# Fitting a nanobody to a helical patch on L-rhamnose mutarotase

How can a binder cover small nonpolar side chains while accommodating the charges around them? This site on L-rhamnose mutarotase, from unclassified Flavobacteriaceae, sets a leucine and an isoleucine between a helix bearing glutamates and another bearing lysines and an arginine. All structures and all shifts in binding described here are computed predictions, and none has been measured.

Target sequence: MNEVAFKMYLKPNSIEEYKKRHDKIWPELKALLKESQIASYNIYYDPETNCLFAFQFTKGKGSQSLGENTIVKKWWRYMSDLMETNPDSSPREGNLTKVFSL

Starting nanobody: QVQLQESGGGLVQPGGSLRLSCAASGSIFSMISVGWYRQAPGKQRELVAAILDGDIKIYADSVKGRFTISRDNAKNTVYLQMNSLKPEDTAVYYCTAQEDDDFPTYWGQGTQVTVSS

A model of the two together, with the target as the first chain:
């Protein structure tokens, strides 16, 4: 299992809608994530920085490697009004460095 | 326009098998998704299985390991093999296909599957 960790950047006042849309995640996207070797995927919100912190355990390269799938591209475009994004509408990502493991 | 026609539903005992077929009147291979939804009485329609672009197969948790989706490009047909059927699989099964606009874009009329306890 590989650990994947990264942060993402919300636009102002976007966390409630972000959570609402994920609570109603598209069935096809949910099923794709479950089929994509991702054993766990958790996203945390930090209100002090307005950032999201994503953590995955995966046998593959993680959720952000799925951008060739049209369903993922549509999801990124759908979410792009809430987030800082790259030109292709994928979320802008920040690196996180692991500093301790027990 | 694409029309979808399901067949293969019926009554089966728990533990039994059925194979659903969906014949399409037009090409389905440019679709983002082709597959199956189901609706039990008093419940919302739910995804069962689909084939996404790139020939990636997806399944709902409740059917994974028991159901298998496939397609025959030459026959313009999608199949759902349903094994180890349970009473909770009782529903109307709809063939679906999705274009770029909405999810799903096309729906068949449905075929009844009943698993008697």
């Amino acid at each position: 299992m590989n650990e994947v960790a990264f942060k993402m950047y919300l636009k102002p006042n976007s966390i409630e809608e972000y959570k609402k849309r994920h609570d109603k995640i598209w069935p096809e996207l949910k099923a794709l994530l479950k089929e994509s070797q991702i054993a766990s995927y958790n996203i945390y919100y930090d209100p002090e920085t307005n950032c999201l912190f994503a953590f995955q355990f995966t046998k593959g390269k993680g959720s952000q490697s799925l951008g060739e799938n049209t369903i993922v591209k549509k999801w990124w475009r759908y979410m792009s009004d809430l987030m800082e994004t790259n030109p292709d509408s994928s979320p802008r990502e920040g690196n996180l460095t692991k500093v301790f493991s027990l | 326009q694409v029309q979808l026609q399901e067949s293969g539903g019926g009554l089966v005992q728990p533990g039994g098998s059925l194979r659903l077929s969906c014949a399409a009147s037009g090409s389905i291979f440019s679709m983002i998704s082709v597959g199956w939804y189901r609706q039990a009485p008093g419940k919302q329609r739910e995804l069962v299985a689909a084939i996404l672009d790139g020939d990636i197969k997806i399944y709902a948790d409740s059917v994974k390991g028991r159901f298998t989706i496939s397609r025959d490009n030459a026959k313009n047909t999608v199949y759902l093999q349903m094994n180890s059927l349970k009473p909770e699989d009782t529903a109307v099964y709809y063939c679906t296909a999705q274009e770029d606009d909405d999810f799903p874009t096309y729906w068949g009329q449905g075929t009844q599957v009943t698993v008697s306890s």

Initially, binder Y37, L47, L52 and I58 meet the target helix carrying P27, E28, A31, L32 and E35. Binder I32, D53, D100 and F103 reach the other helix, around target T70, I71 and K74. Each step modifies the reference, meaning the best design so far, and edits always name binder residues.

## Step 1: I58V/E99D/D102E

What do three conservative edits do together?

Result: The modelled interface improves, and this becomes the reference. In CDR2, the shorter V58 keeps target A31, L32 and E35 but gives up E28, while binder L52 trades target I71 for E28. CDR3 positions 99 and 102 make no lasting contact before or after. These contacts offer no clear reason for the gain, and no single edit can claim it.

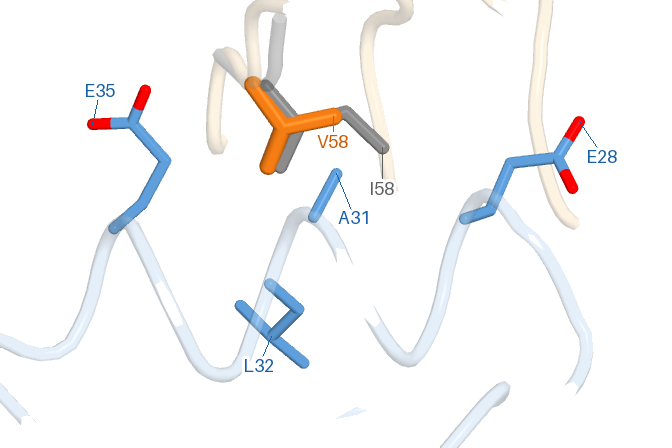
I58V beside target E28, A31, L32 and E35, with the old side chain gray, the new one orange and target residues blue. These views use one predicted model apiece and draw its polar contacts as dashes; the description keeps to bonds found in a majority of the models.

## Step 2: D53L

Can leucine replace this CDR2 aspartate?

Result: D53L ranks worse and is dropped. D53 lies against target T70 and hydrogen-bonds to it, including to its backbone. Leucine's side chain cannot form such bonds, which may explain the loss, although the variant cannot be placed reliably on the target.

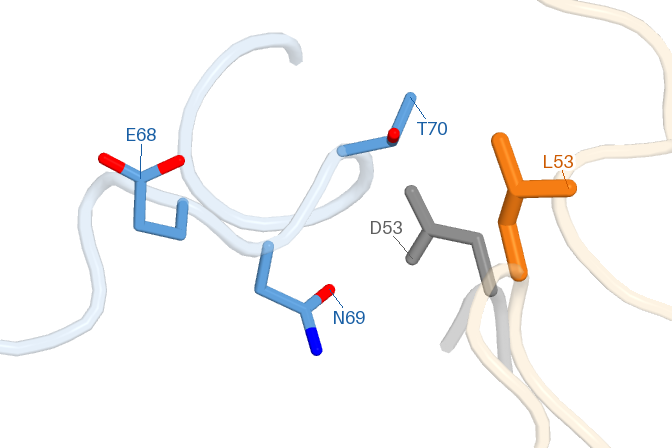
D53L beside target E68, N69 and T70.

## Step 3: L52F

How does an aromatic ring fare in place of this CDR2 leucine?

Result: The edit is expected to hurt greatly, so L52 stays. Leucine rests against target E28 and L32, whereas the variant has no dependable bound arrangement. A rigid ring may be too bulky for that space.

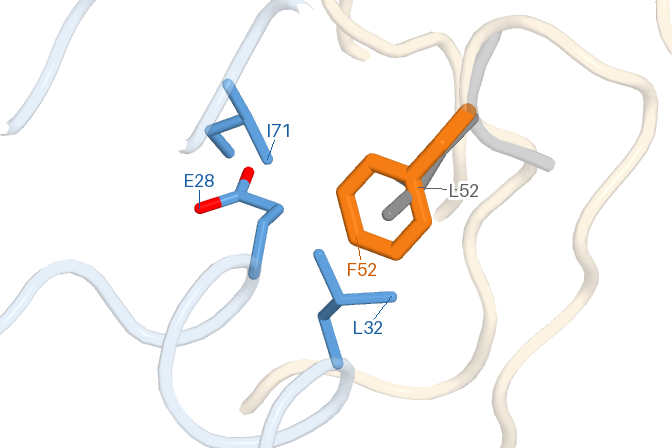
L52F beside target E28, L32 and I71.

## Step 4: I32K/Y59I

What follows from a charge in CDR1 and a smaller residue in CDR2?

Result: The pair ranks far worse and is discarded. Binder I32 covers target T70 and K74, while Y59 only grazes target A31 and E35. The new contacts are uncertain. Lysine beside target K74 plausibly replaces nonpolar packing with repulsion, but Y59I may also contribute.

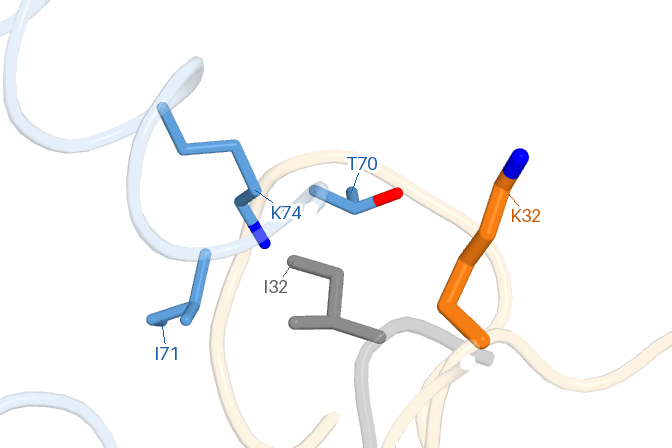
I32K beside target T70, I71 and K74.

## Step 5: D53Y

Can tyrosine, with its hydroxyl, stand in for D53?

Result: The modelled interface deteriorates, and D53 remains. Y53 still touches target T70 but loses the hydrogen bonds to it. Added packing between binder Y37 and target P27 apparently does not compensate, suggesting that a short polar side chain suits position 53.

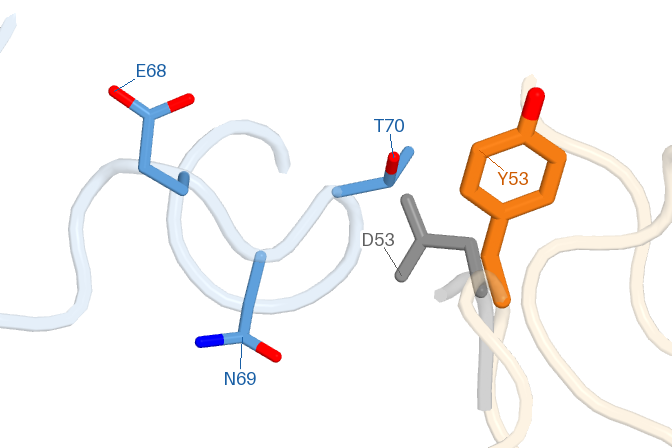
D53Y beside target E68, N69 and T70.

## Step 6: Q98M

What happens when a CDR3 amide becomes a thioether?

Result: Q98M is expected to help and joins the reference. Q98 has no stable partner on the target, but M98 lies against I71 and K74. Methionine probably suits the isoleucine and the hydrocarbon stem of the lysine. The backbones of binder D100 and D101 also gain hydrogen bonds to target R77 and K74, respectively. On the other helix, binder Y37 gains packing while L52 and V58 lose some.

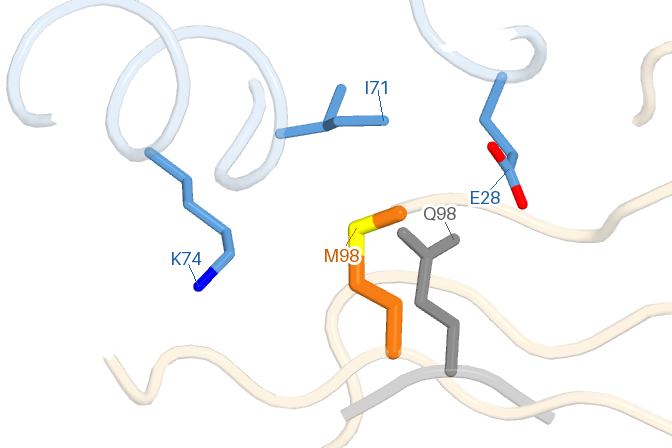
Q98M beside target E28, I71 and K74.

## Step 7: A50R/D53Y/M98N

How do two larger CDR2 residues combine with an amide at 98?

Result: This variant ranks far worse, leaving the reference unchanged. Its placement is unresolved. It removes the side chain bonding to target T70 and the methionine covering I71 and K74, and puts arginine where alanine just reaches target E28. Any of these could contribute, and D53Y already ranks worse alone.

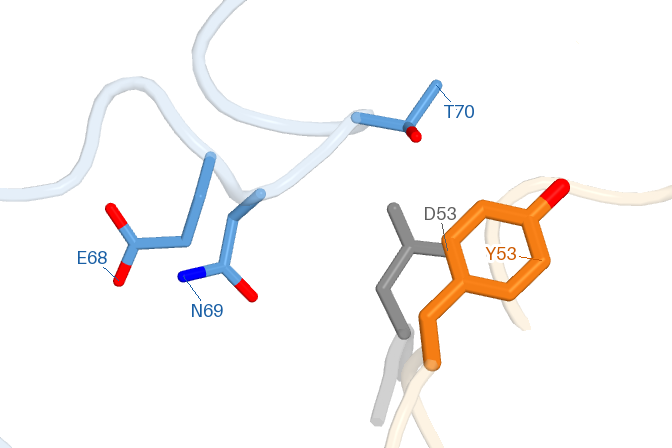
D53Y laid onto the earlier design's pose, beside target E68, N69 and T70.

## Step 8: S33G/L52F

What if phenylalanine at 52 comes with glycine in CDR1?

Result: The modelled interface deteriorates sharply, and neither edit is kept. G33 loses serine's faint touch on target E28, and F52 meets target E28 and I71 instead of L32. Binder V58 and M98 gain packing, but D100 loses its backbone bond to target R77. Together with step 3, this suggests that the ring fits poorly even when it finds contacts.

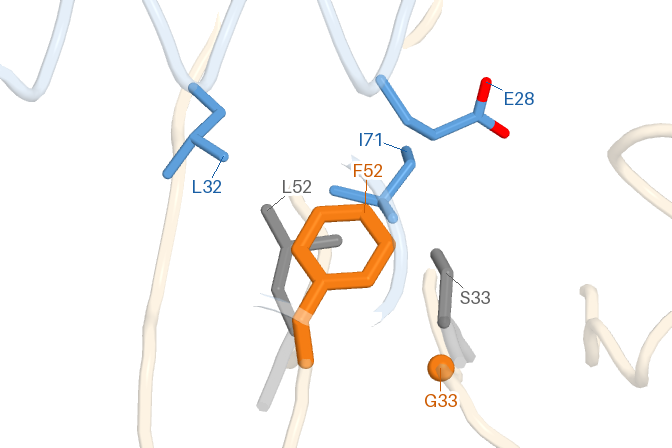
L52F and S33G beside target E28, L32 and I71.

## Step 9: D100F/F103P

What comes of adding a ring at one CDR3 position and replacing another with proline?

Result: The design ranks better and becomes the reference. F100 gives up aspartate's salt bridge to target R77, keeps the backbone bonds to K74 and R77, and packs along K73, K74 and R77. Binder D101 takes over the salt bridge while losing its backbone bond to K74. By this stage F103 only skims K74, and P103 has no persistent contact. The stems of the basic residues probably make a good surface for a ring, though the two edits are not tested separately.

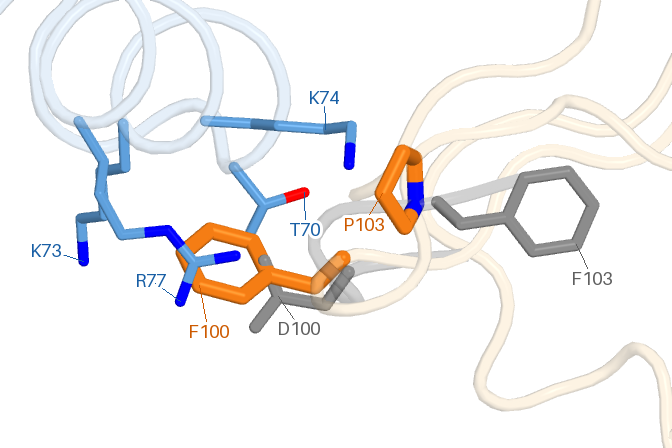
D100F and F103P with target T70, K73, K74 and R77.

## Step 10: M31I/I56T

What do isoleucine in CDR1 and threonine in CDR2 change?

Result: The ranking is about level, and the reference stands. Neither residue at 31 engages the target steadily, and T56 loses only glancing contact with target L32 and N69. Little seems to depend on those touches.

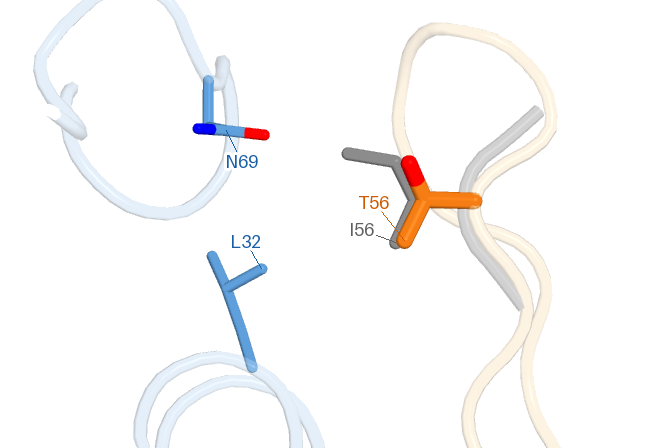
I56T beside target L32 and N69.

## Step 11: S33N/L52Y/D53I

How does the interface respond to larger residues at 33, 52 and 53?

Result: The combination is expected to hurt badly and is set aside. No trustworthy pose emerges. Isoleucine cannot reproduce the hydrogen bonds from D53 to target T70, and tyrosine may crowd the place where L52 meets target L32 and I71. The part played by N33, near target E28, is unknown.

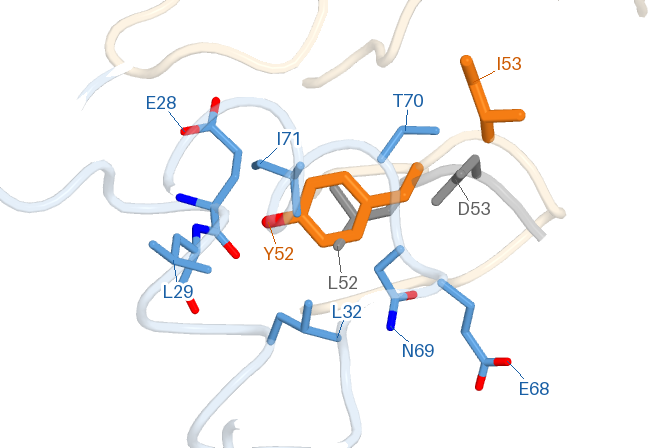
D53I and L52Y laid onto the earlier design's pose, with target E28, L32, T70 and I71 among the residues drawn.

## Step 12: A50K/D99S/F100L

What does lysine in CDR2 do alongside serine and leucine in CDR3?

Result: The variant ranks far worse and is not carried forward. In the reference, the backbone of binder D99 bonds to target K74, and F100 covers K73, K74 and R77. Leucine may cover them less well, and lysine may not fit at 50 despite the opposite charge of target E28 nearby. With the bound geometry uncertain, both ideas are tentative.

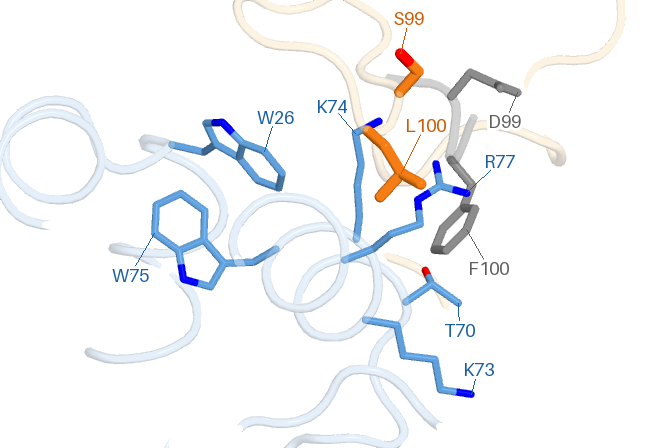
F100L and D99S laid onto the earlier design's pose, with target residues including K73, K74 and R77.

## Step 13: P104D/T105N

What is the effect of aspartate and asparagine late in CDR3?

Result: The modelled interface improves, and both edits enter the reference. Neither old residue holds a target contact. D104 makes none either, N105 merely brushes target E28, and binder D53 loses its bond to the backbone of target T70. The contacts do not explain this gain.

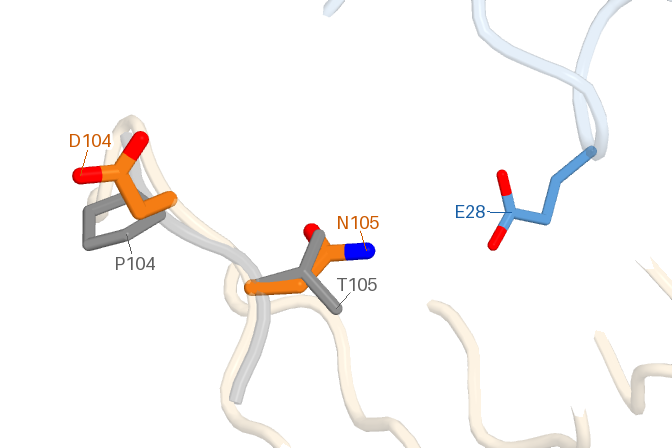
T105N and P104D with target E28.

## Step 14: S33V

How does valine compare with serine at this CDR1 position?

Result: It ranks about the same, so S33 is retained. Serine hardly reaches target E28, whereas valine packs against E28 and I71. Binder D53 regains its bond to the T70 backbone, but L52 loses target E28 and F100 loses its backbone bond to target K74. The gains and losses may cancel.

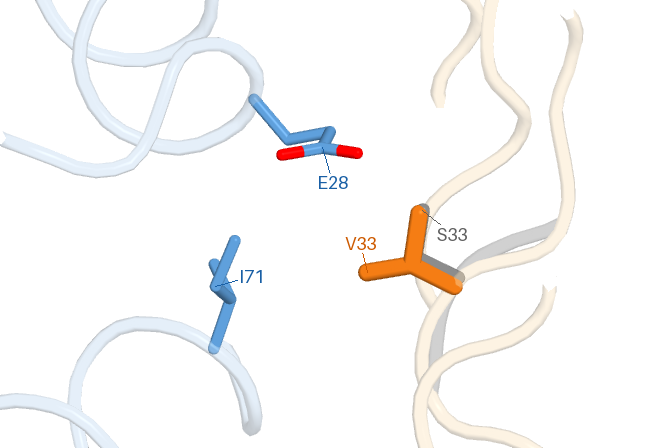
S33V beside target E28 and I71.

## Step 15: I56K

What does a positive charge do at CDR2 position 56?

Result: I56K is expected neither to help nor to hurt, and is not adopted. Like isoleucine, lysine lies against target L32, presumably through its stem. Binder D53 gains contacts with target N69 and the T70 backbone, while L52 loses target E28. As in step 10, position 56 appears tolerant.

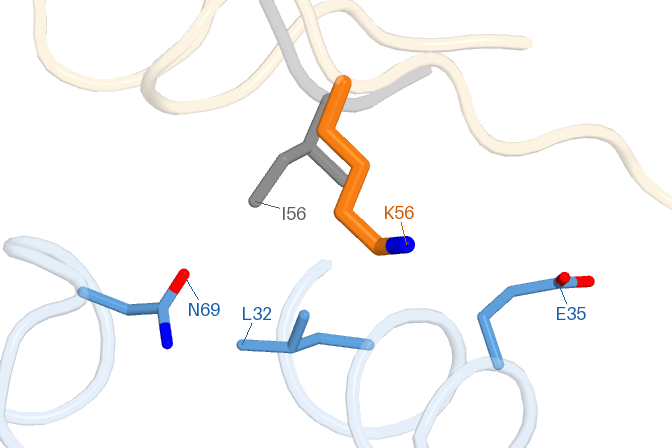
I56K beside target L32, E35 and N69.

## Step 16: S33H/L52K

How do histidine and lysine fare near target E28?

Result: They rank far worse, and the reference holds. The variant cannot be positioned with confidence. L52 packs against target E28 and L32, so lysine there may bury a charge at a cost that the glutamate cannot repay. Histidine could also crowd the space around S33.

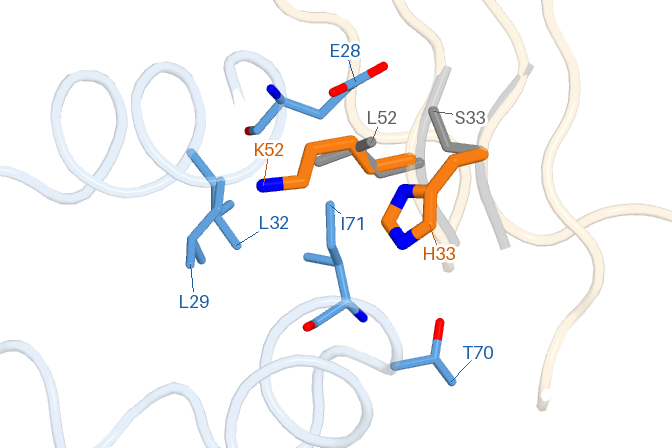
L52K and S33H laid onto the earlier design's pose, with target residues including E28, L32 and I71.

## The resulting design

The best design overall comes from step 13. It carries I58V/Q98M/E99D/D100F/D102E/F103P/P104D/T105N, ranks far better than the start and has a confidently predicted interface.

Final sequence: QVQLQESGGGLVQPGGSLRLSCAASGSIFSMISVGWYRQAPGKQRELVAAILDGDIKVYADSVKGRFTISRDNAKNTVYLQMNSLKPEDTAVYYCTAMDFDEPDNYWGQGTQVTVSS

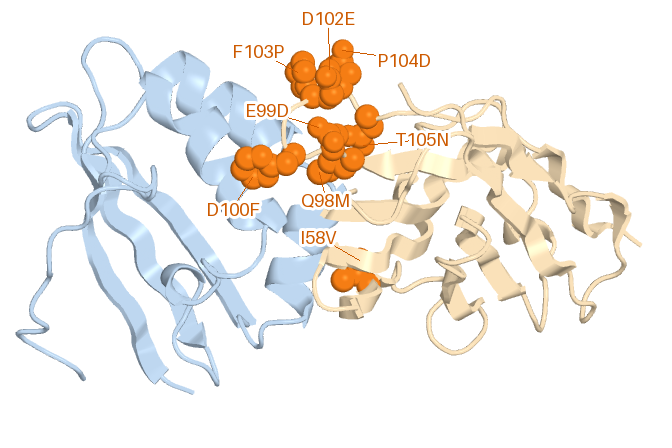
The final complex, with the target pale blue, the binder pale orange and side chains that differ from the start as orange spheres.

## What this target wants from a binder

On the basic helix, the predictions favor nonpolar cover supported by polar bonds. Binder I32 and M98 cover target I71 and K74, and aromatic F100 lies along K73, K74 and R77. The CDR3 backbone hydrogen-bonds to K74 and R77, acidic binder D101 pairs with R77, and the short, polar binder D53 bonds to target T70.

On the acidic helix, they favor leucine at binder position 52, against target E28 and L32. Framework Y37 and L47 cover target P27 and E28, with the tyrosine also hydrogen-bonding to E28. Binder V58 meets target A31, and framework K64 pairs with E35, although these framework positions are never varied.

The predictions argue against a ring at binder position 52 and against leucine or tyrosine at 53. Long positive side chains at 32, 50 or 52 also look unfavorable, though that evidence comes only from combined edits. Binder positions 31 and 56 appear more forgiving, and 33 accepts valine.